# Nanobody design against Holliday junction resolvase

Target, Holliday junction resolvase: MGGKSSQQKGKRFEREVAKQINKKFETNVRRTPLSGGLNFKGDIICIDDNSIISEFSWECKNQEKLNIWKALQQSKNDAPARTMPVVVFRKNHSLDYIALELEDFLNIIKELEDLR

Starting nanobody (both chains numbered sequentially): QVQLVESGGGLVQAGGSLRLSCAASGLDLRNYIMGWFRQAPGKEREFVAAIGFLGTTKYADSVKGRFTISRDNSKNTQYLQMNSLKPEDTAVYYCAAKDLRYATGFDDYDYWGQGTQVTVSS

Predicted starting complex, target first:
């Protein structure tokens, strides 16, 4: 499996994740553009500034041998201030999964508990 | 060091509108619920509205449909838009922040502003 094939597989996964988010939330999420003078980071971005999706920094990995520790560190390093870093990942013939810091997940649950 | 500064209070006629602002510094929004409380003379302080990091909102029954809480992350500021104001809305309004990492109760807020007076005349 060559490097170019793996890069194309990763880019396809990013588009699929963006499409899935847009379908569920009626948002305008897309793959992150090249940052010629803009400070965009993460694998996908939400153009809708007030969407709940924009509160997250999205890293996407489609790999048979994923180094989850490296992916989590990359997601944290790329996340803009005040966003919650997450890693969406898949391998061939698997479901899509998401990983994030436990404290961040507990804060999500606590917010829902307190404000529902 | 967390600091909360309210502004936007004042005198308004019944049926009018005001927008309160709360500028926050020294906090990471991922860890906080931001809220508004109010206290009228001789009454206990009561919950008005809250907004979480993810935009989840909650309102007291007495203000639902008239008040809207929102925030602007780029300015680290939350807002309370108060429409269709009534004389019973007259109170000192307090901005508050609850640290989700340590919170145990619904009304257990860790940081408080000094308050801003809202007065609604007949």
């Amino acid at each position: 499996m060559g490097g170019k094939s793996s890069q194309q597989k990763g880019k396809r996964f990013e588009r699929e994740v963006a499409k899935q988010i847009n379908k569920k939330f009626e948002t305008n999420v897309r793959r992150t553009p090249l940052s010629g003078g803009l400070n965009f980071k993460g694998d996908i971005i939400c153009i809708d500034d007030n969407s709940i999706i924009s509160e997250f920094s999205w890293e996407c990995k489609n790999q048979e041998k994923l180094n989850i520790w490296k992916a989590l560190q990359q997601s944290k390093n790329d996340a803009p201030a005040r966003t919650m870093p997450v890693v969406v990942f898949r391998k061939n013939h698997s479901l899509d999964y998401i990983a994030l810091e436990l404290e961040d997940f507990l804060n999500i649950i606590k917010e829902l508990e307190d404000l529902r | 060091q967390v600091q909360l500064v309210e502004s936007g209070g004042g005198l308004v006629q019944a049926g009018g509108s005001l927008r309160l602002s709360c500028a926050a510094s020294g906090l990471d929004l991922r860890n906080y619920i931001m809220g508004w409380f109010r206290q009228a003379p001789g009454k206990e302080r009561e919950f008005v509205a809250a907004i979480g990091f993810l935009g989840t909102t909650k309102y007291a029954d007495s203000v639902k449909g008239r008040f809207t809480i929102s925030r602007d992350n780029s300015k680290n500021t939350q807002y309370l838009q108060m429409n269709s104001l009534k004389p019973e809305d007259t109170a000192v309004y307090y901005c508050a922040a609850k640290d989700l990492r340590y919170a145990t109760g619904f009304d257990d807020y860790d940081y408080w502003g000094q308050g801003t007076q809202v007065t609604v005349s007949s």

Every structure and effect on binding described here comes from computation, not experiment.

## 1. G52->N, F53->H, K98->R

In the parent (the best design so far), CDR2's G52 grazes target E111 and L115, while F53 packs against target E55 and M84 and hydrogen-bonds through its backbone to E111. CDR3's K98 forms a salt bridge with target D114. Predicted binding verdict: much worsened. No reliable pose emerges, so the three changes cannot be judged separately.

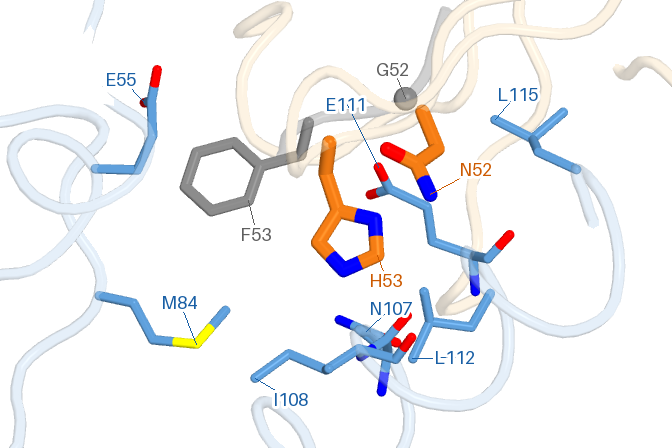
F53->H and G52->N, overlaid on the parent's pose near target E55, M84 and E111, with old side chains gray, new ones orange and target residues blue. The close-ups each come from a single predicted structure, whose polar contacts are dashed; the discussion ignores those that don't recur across predictions.

## 2. G52->K, T56->W, A103->P

Beside G52, binder T56 hydrogen-bonds to target E111 and packs against it and L115. CDR3's A103 only brushes target K110. These changes badly hurt predicted binding. The model cannot place the variant confidently; the added bulk in CDR2 is one possible cause.

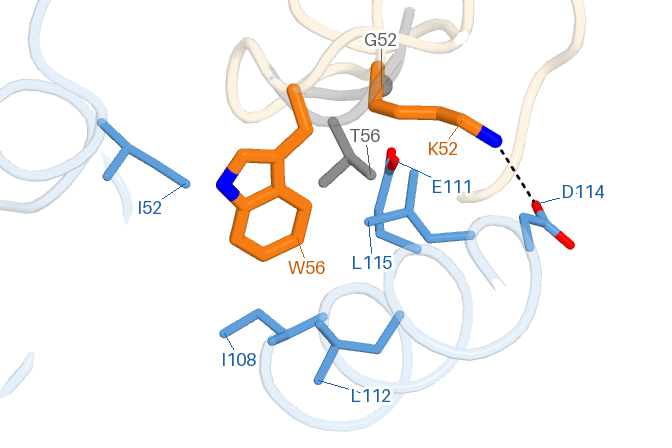
T56->W and G52->K near target E111, L112 and L115.

## 3. F53->N

This change removes the binder's ring from target E55 and M84. For predicted binding, it is inconsequential, and the parent stays. Asparagine loses the packing but keeps the backbone bond to E111. Binder D28 gains a salt bridge with target R82 and L54 reaches target E55, which may compensate.

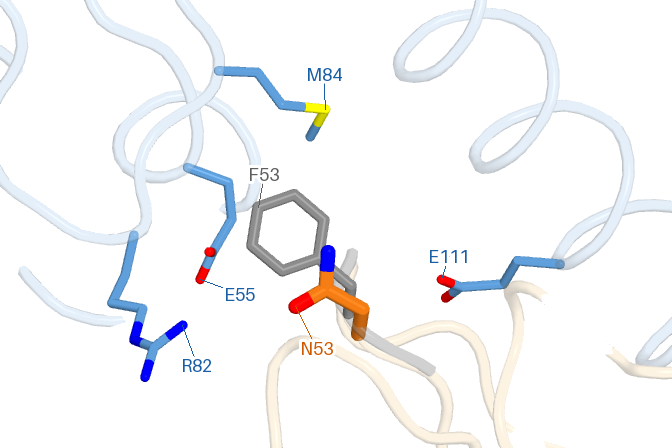
F53->N near target E55, M84 and E111.

## 4. G55->K

Binder G55, in CDR2, makes only glancing contact with target E111. With lysine here, binding would probably be improved, and this variant becomes the parent. K55 forms a salt bridge with target E55, replacing framework R71 as its partner. Binder R101 also pairs with target E103, while L29 packs on target R82 and L54 on target E55. A positive charge plausibly suits this acidic surface.

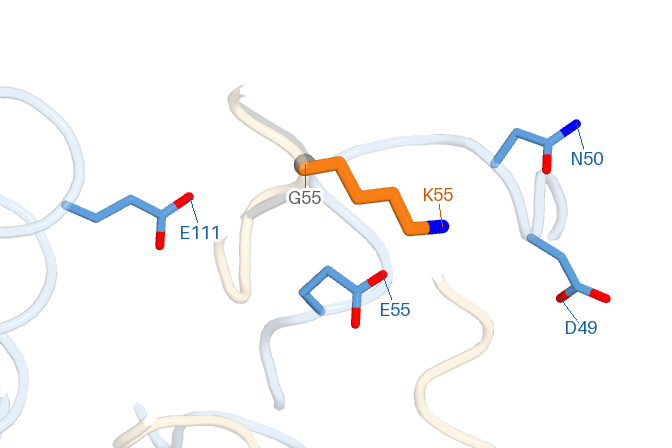
G55->K near target D49, N50, E55 and E111.

## 5. R30->S, K55->G, A103->G

CDR1's R30 packs against target T83 and M84 and pairs with D104. Binder K55 pairs with target E55, and A103 skims target K110. Predicted binding verdict: much worsened. No dependable pose remains. Removing both positive charges may matter, although the starting design docked with G55.

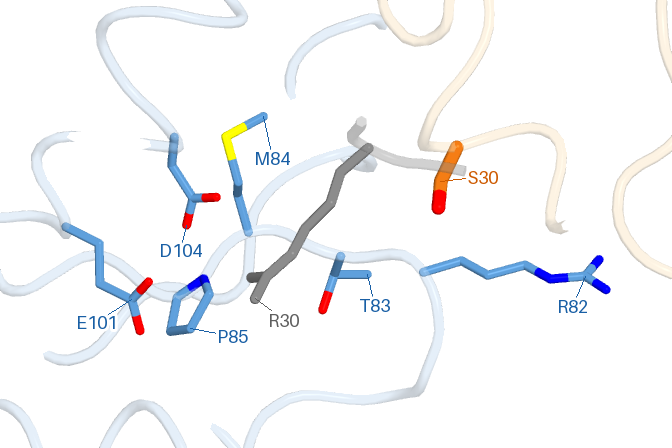
R30->S near target T83, M84 and D104.

## 6. T56->N

Binder T56 holds target E111 through backbone and side-chain hydrogen bonds, and packs on E111 and L115. The change hurts predicted binding. Asparagine keeps a hydrogen bond and the L115 contact but loses the backbone bond and packing with E111. Threonine's compact, branched shape probably seats the loop better.

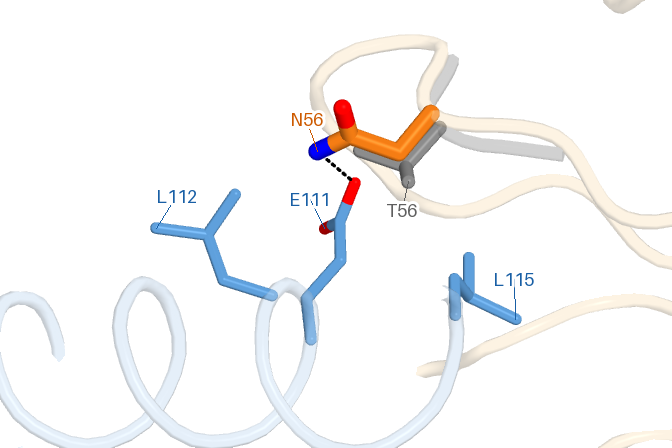
T56->N near target E111, L112 and L115.

## 7. F53->R

In this parent, binder F53 lies against target E55, R82, T83 and M84. For predicted binding, the change is inconsequential, and F53 stays. Arginine keeps the backbone bond to E111 and adds a salt bridge with target E55 and hydrogen bonds to the E55 and R82 backbones. However, binder R30 loses target M84 and D104, so gains and losses may cancel.

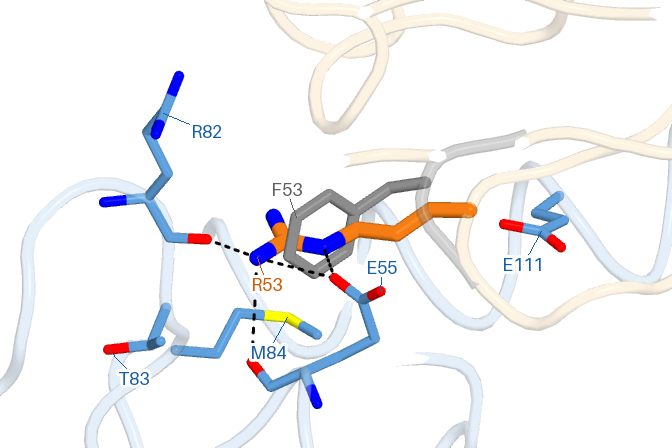
F53->R near target E55, R82 and M84.

## 8. R30->V, G52->N, L54->R

Binder R30 pairs with target D104, and G52 sits by target E111 and L115. CDR2's L54 nestles among target I52, F56 and I108, also touching E55 and E111. With these changes, binding would probably be severely compromised. No credible pose results. A charge in that hydrophobic patch could be costly, but so could the other changes.

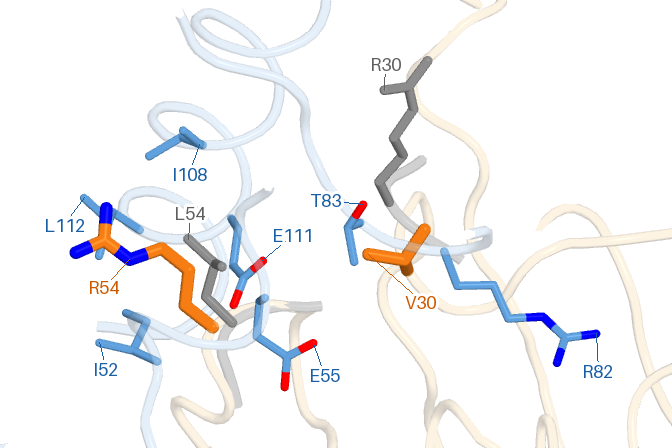
L54->R and R30->V, overlaid on the parent's pose near target I52, T83 and I108.

## 9. R101->Y

CDR3's R101 packs against target E103 and forms a salt bridge with it. Predicted binding verdict: worsened. Tyrosine keeps the packing but cannot supply the charge, a likely reason for the decline. Binder L29 also loses target R82.

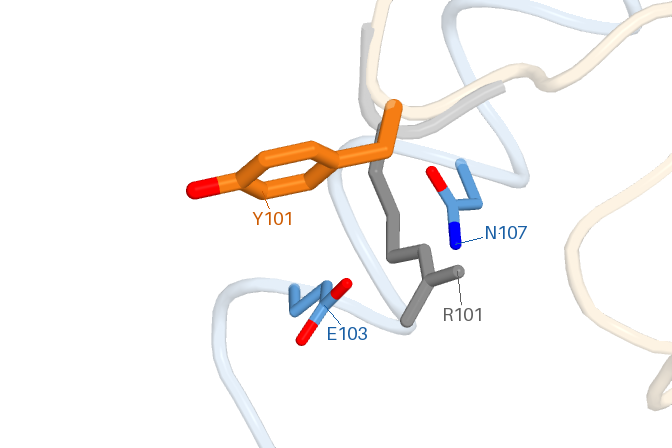
R101->Y near target E103 and N107.

## 10. G52->Y

Binder G52, with no side chain, lies in light contact with target E111 and L115. The change badly hurts predicted binding. This substitution alone leaves no trustworthy pose, as in every earlier variant that replaces G52. The loop probably needs glycine's small size or backbone freedom to approach the target helix.

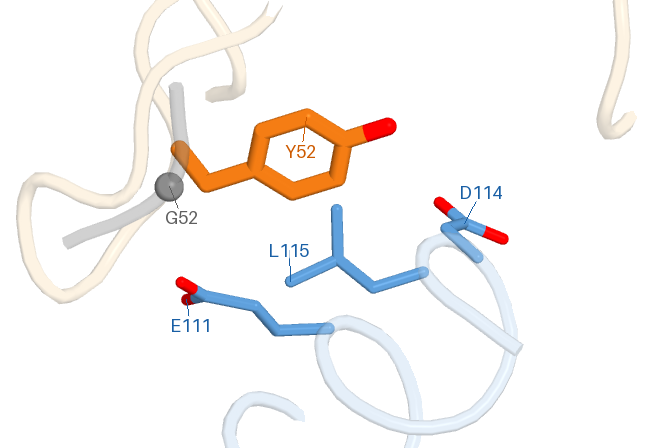
G52->Y near target E111, D114 and L115.

## 11. I51->T

CDR2's I51 has only marginal contact with target L115. For predicted binding, the change is inconsequential, and the parent stays. Threonine is equally peripheral, which probably explains the tolerance, although binder L54 loses contact with target E55.

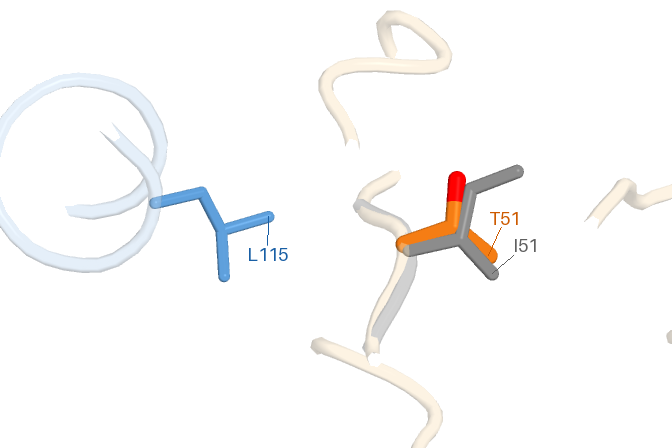
I51->T near target L115.

## 12. R30->H, L54->V, L100->I

Binder R30 pairs with target D104, L54 fills the hydrophobic patch, and CDR3's L100 rests on target N107 and K110. With these changes, binding would probably be compromised. H30 packs only on target R82, V54 no longer reaches F56 or I108, and I100 loses N107. Binder K55 gains contacts with target D49 and N50. Thinner packing may explain the decline, but no single change is isolated.

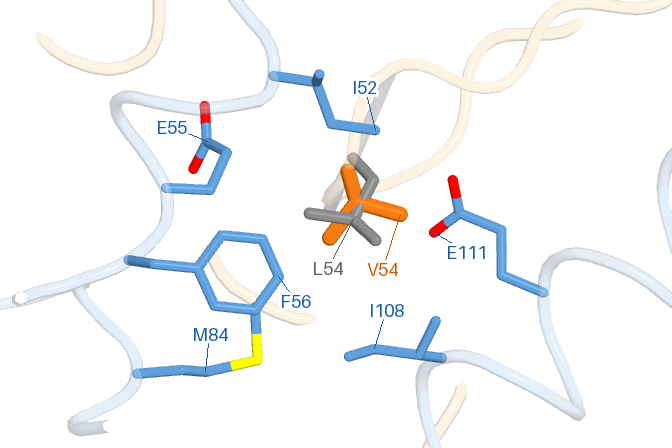
L54->V near target I52, F56 and I108.

## 13. F53->D, T56->H, R101->H

Binder F53 covers target E55 and R82 through M84, T56 grips target E111, and R101 pairs with target E103. Predicted binding verdict: worsened. D53 keeps only its backbone bond and brings a negative charge near acidic residues. H56 reaches target L112 but loses its backbone bond to E111, and H101 loses the salt bridge. Any of these could contribute.

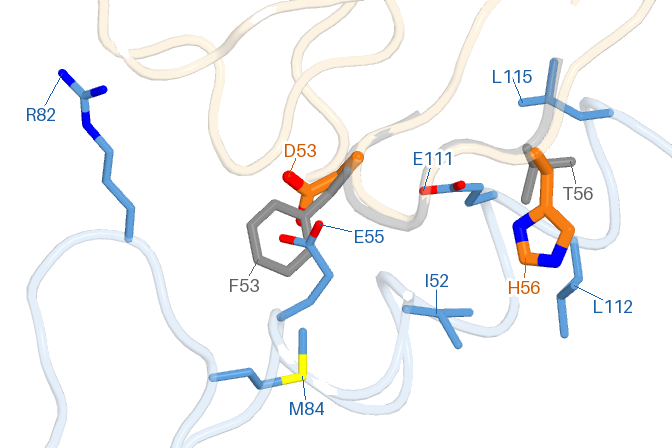
T56->H and F53->D near target E55, M84, E111 and L112.

## 14. R101->F

This change puts a nonpolar ring where the binder's arginine pairs with target E103. It hurts predicted binding. Like tyrosine, phenylalanine packs on E103 without a salt bridge, and binder R30 also loses its pairing with target D104. Aromatic bulk appears a poor substitute for arginine beside this glutamate.

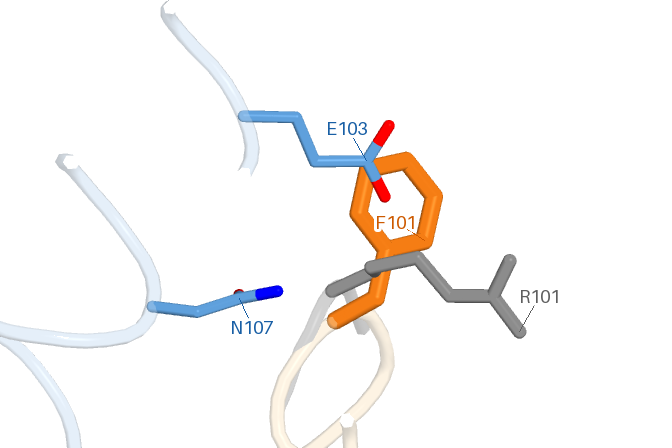
R101->F near target E103 and N107.

## 15. R30->Y

Binder R30 packs on target T83 and M84 and pairs with D104. For predicted binding, the change is inconsequential, and R30 stays. Tyrosine packs on target R82 instead, which also gains a salt bridge from binder D28 and a backbone hydrogen bond from N73. These contacts may offset the losses, suggesting that the D104 pairing is replaceable.

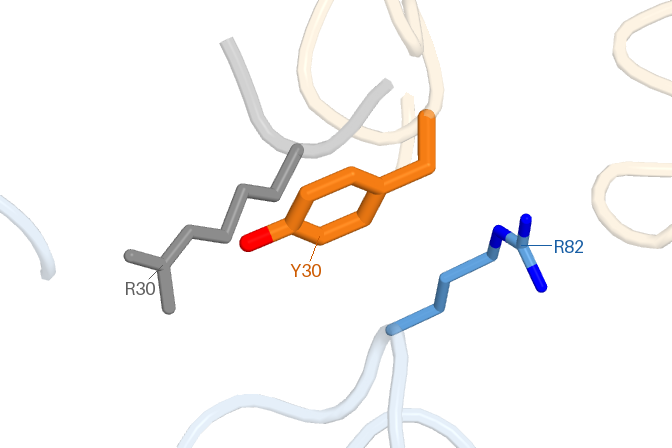
R30->Y near target R82, with the parent overlaid on the variant's pose.

## 16. F53->L

The ring of binder F53 spans target E55, R82, T83 and M84. With leucine here, binding would probably be compromised. L53 keeps only the M84 packing and its backbone bond to E111, while binder T56 loses its own backbone bond to E111. Since asparagine is tolerated in an earlier parent, the disturbance at T56 may matter more than the missing ring.

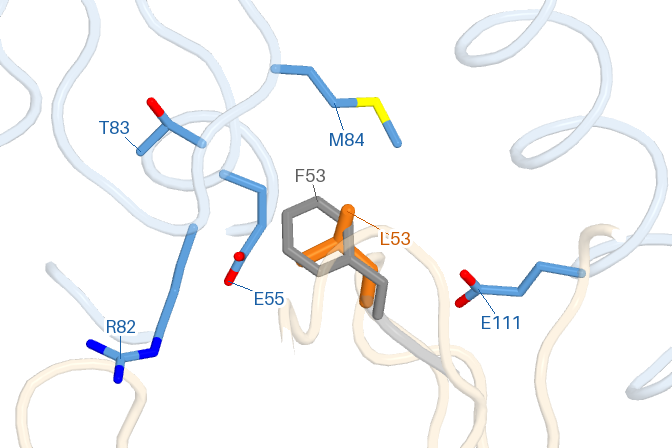
F53->L near target E55, M84 and E111.

## 17. L54->I, Y102->R, T104->S

Binder L54 packs on target I52, E55, F56, I108 and E111. In CDR3, Y102 has no lasting target contact and T104 grazes target K110. Predicted binding verdict: improved, and all three changes enter the parent. I54 trades I52 and E55 for target L112, while R102 stays clear of the target and S104 remains peripheral. A better hydrophobic fit is plausible, but no variant isolates it. The gain comes despite binder R101 losing its salt bridge, so that pairing is not essential.

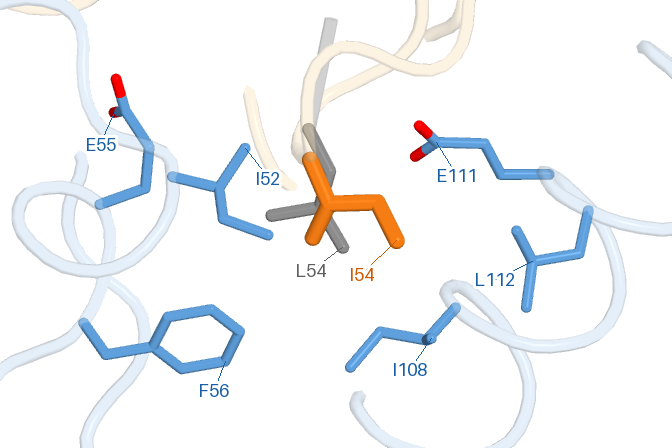
L54->I near target F56, I108 and L112.

## 18. L29->P

In this parent, CDR1's L29 makes no consistent contact with the target. The change helps predicted binding and is carried forward. Proline packs against target R82, a contact leucine makes only in some designs. Its rigid ring may hold CDR1 in a shape that suits this target loop.

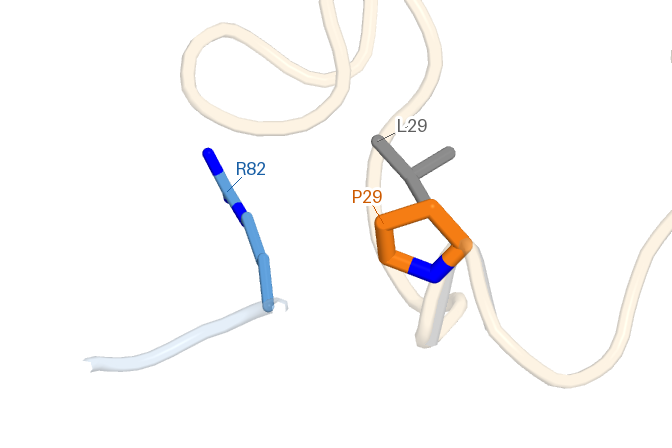
L29->P near target R82.

## 19. G52->Q, T56->S, F106->L

Binder G52 skims target E111 and L115, T56 bonds to E111 and packs on both, and CDR3's F106 brushes target D114 and L115. For predicted binding, these changes are very harmful, and the parent stays. The variant has no convincing pose. Replacing G52 is the likeliest cause, given the result with tyrosine alone, though the other changes may contribute.

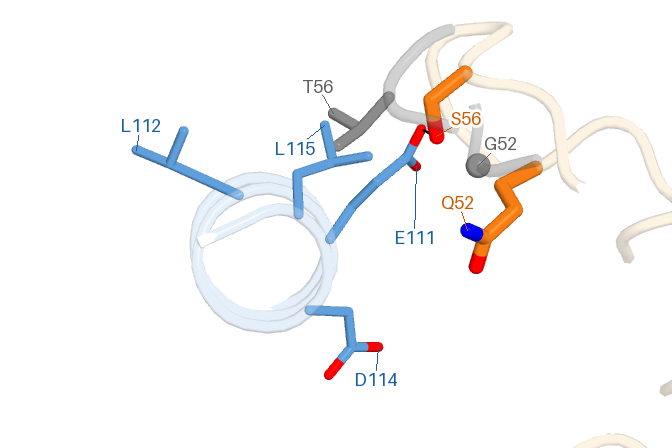
T56->S and G52->Q near target E111, L112 and L115.

## The resulting design and what the target favors

The best design is variant 18, which carries L29->P, L54->I, G55->K, Y102->R and T104->S. Its modelled interface is confident, and its predicted binding is far better than the starting design's.

Final sequence: QVQLVESGGGLVQAGGSLRLSCAASGLDPRNYIMGWFRQAPGKEREFVAAIGFIKTTKYADSVKGRFTISRDNSKNTQYLQMNSLKPEDTAVYYCAAKDLRRASGFDDYDYWGQGTQVTVSS

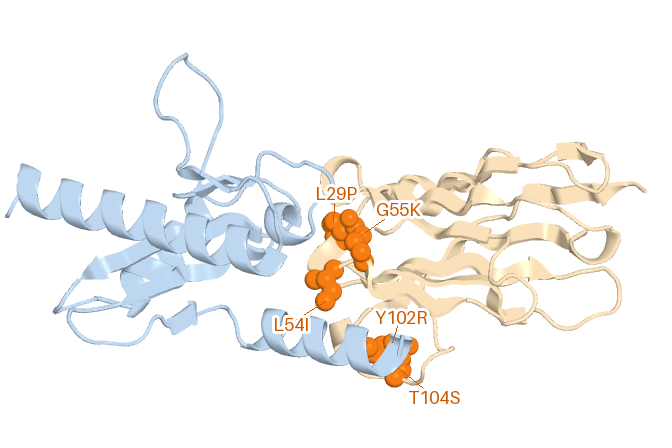
The whole final complex, with the target pale blue, the binder pale orange and side chains that differ from the start as orange spheres.

The predictions favor a close fit of CDR2 against the target helix bearing E111 and L115. That means glycine at binder position 52, threonine at 56, and backbone hydrogen bonds from 53, 54 and 56 to target E111. Position 54 suits isoleucine or leucine, large enough to reach target F56 and I108, and lysine at 55 complements target E55.

Around this core, the predictions favor proline at binder position 29 against target R82, and arginine at 101 beside target E103. The final model also retains binder N31 and L100 on target N107, K58 on target L115, and K98 paired with target D114, though none is tested alone. There is latitude at binder position 30 (arginine or tyrosine), 51 (isoleucine or threonine) and 53 (phenylalanine, arginine or asparagine).

Above all, the predictions argue against replacing binder G52. They also disfavor asparagine at 56, leucine at 53 and phenylalanine or tyrosine at 101. Valine and arginine at 54 are suspect, but appear only alongside other changes.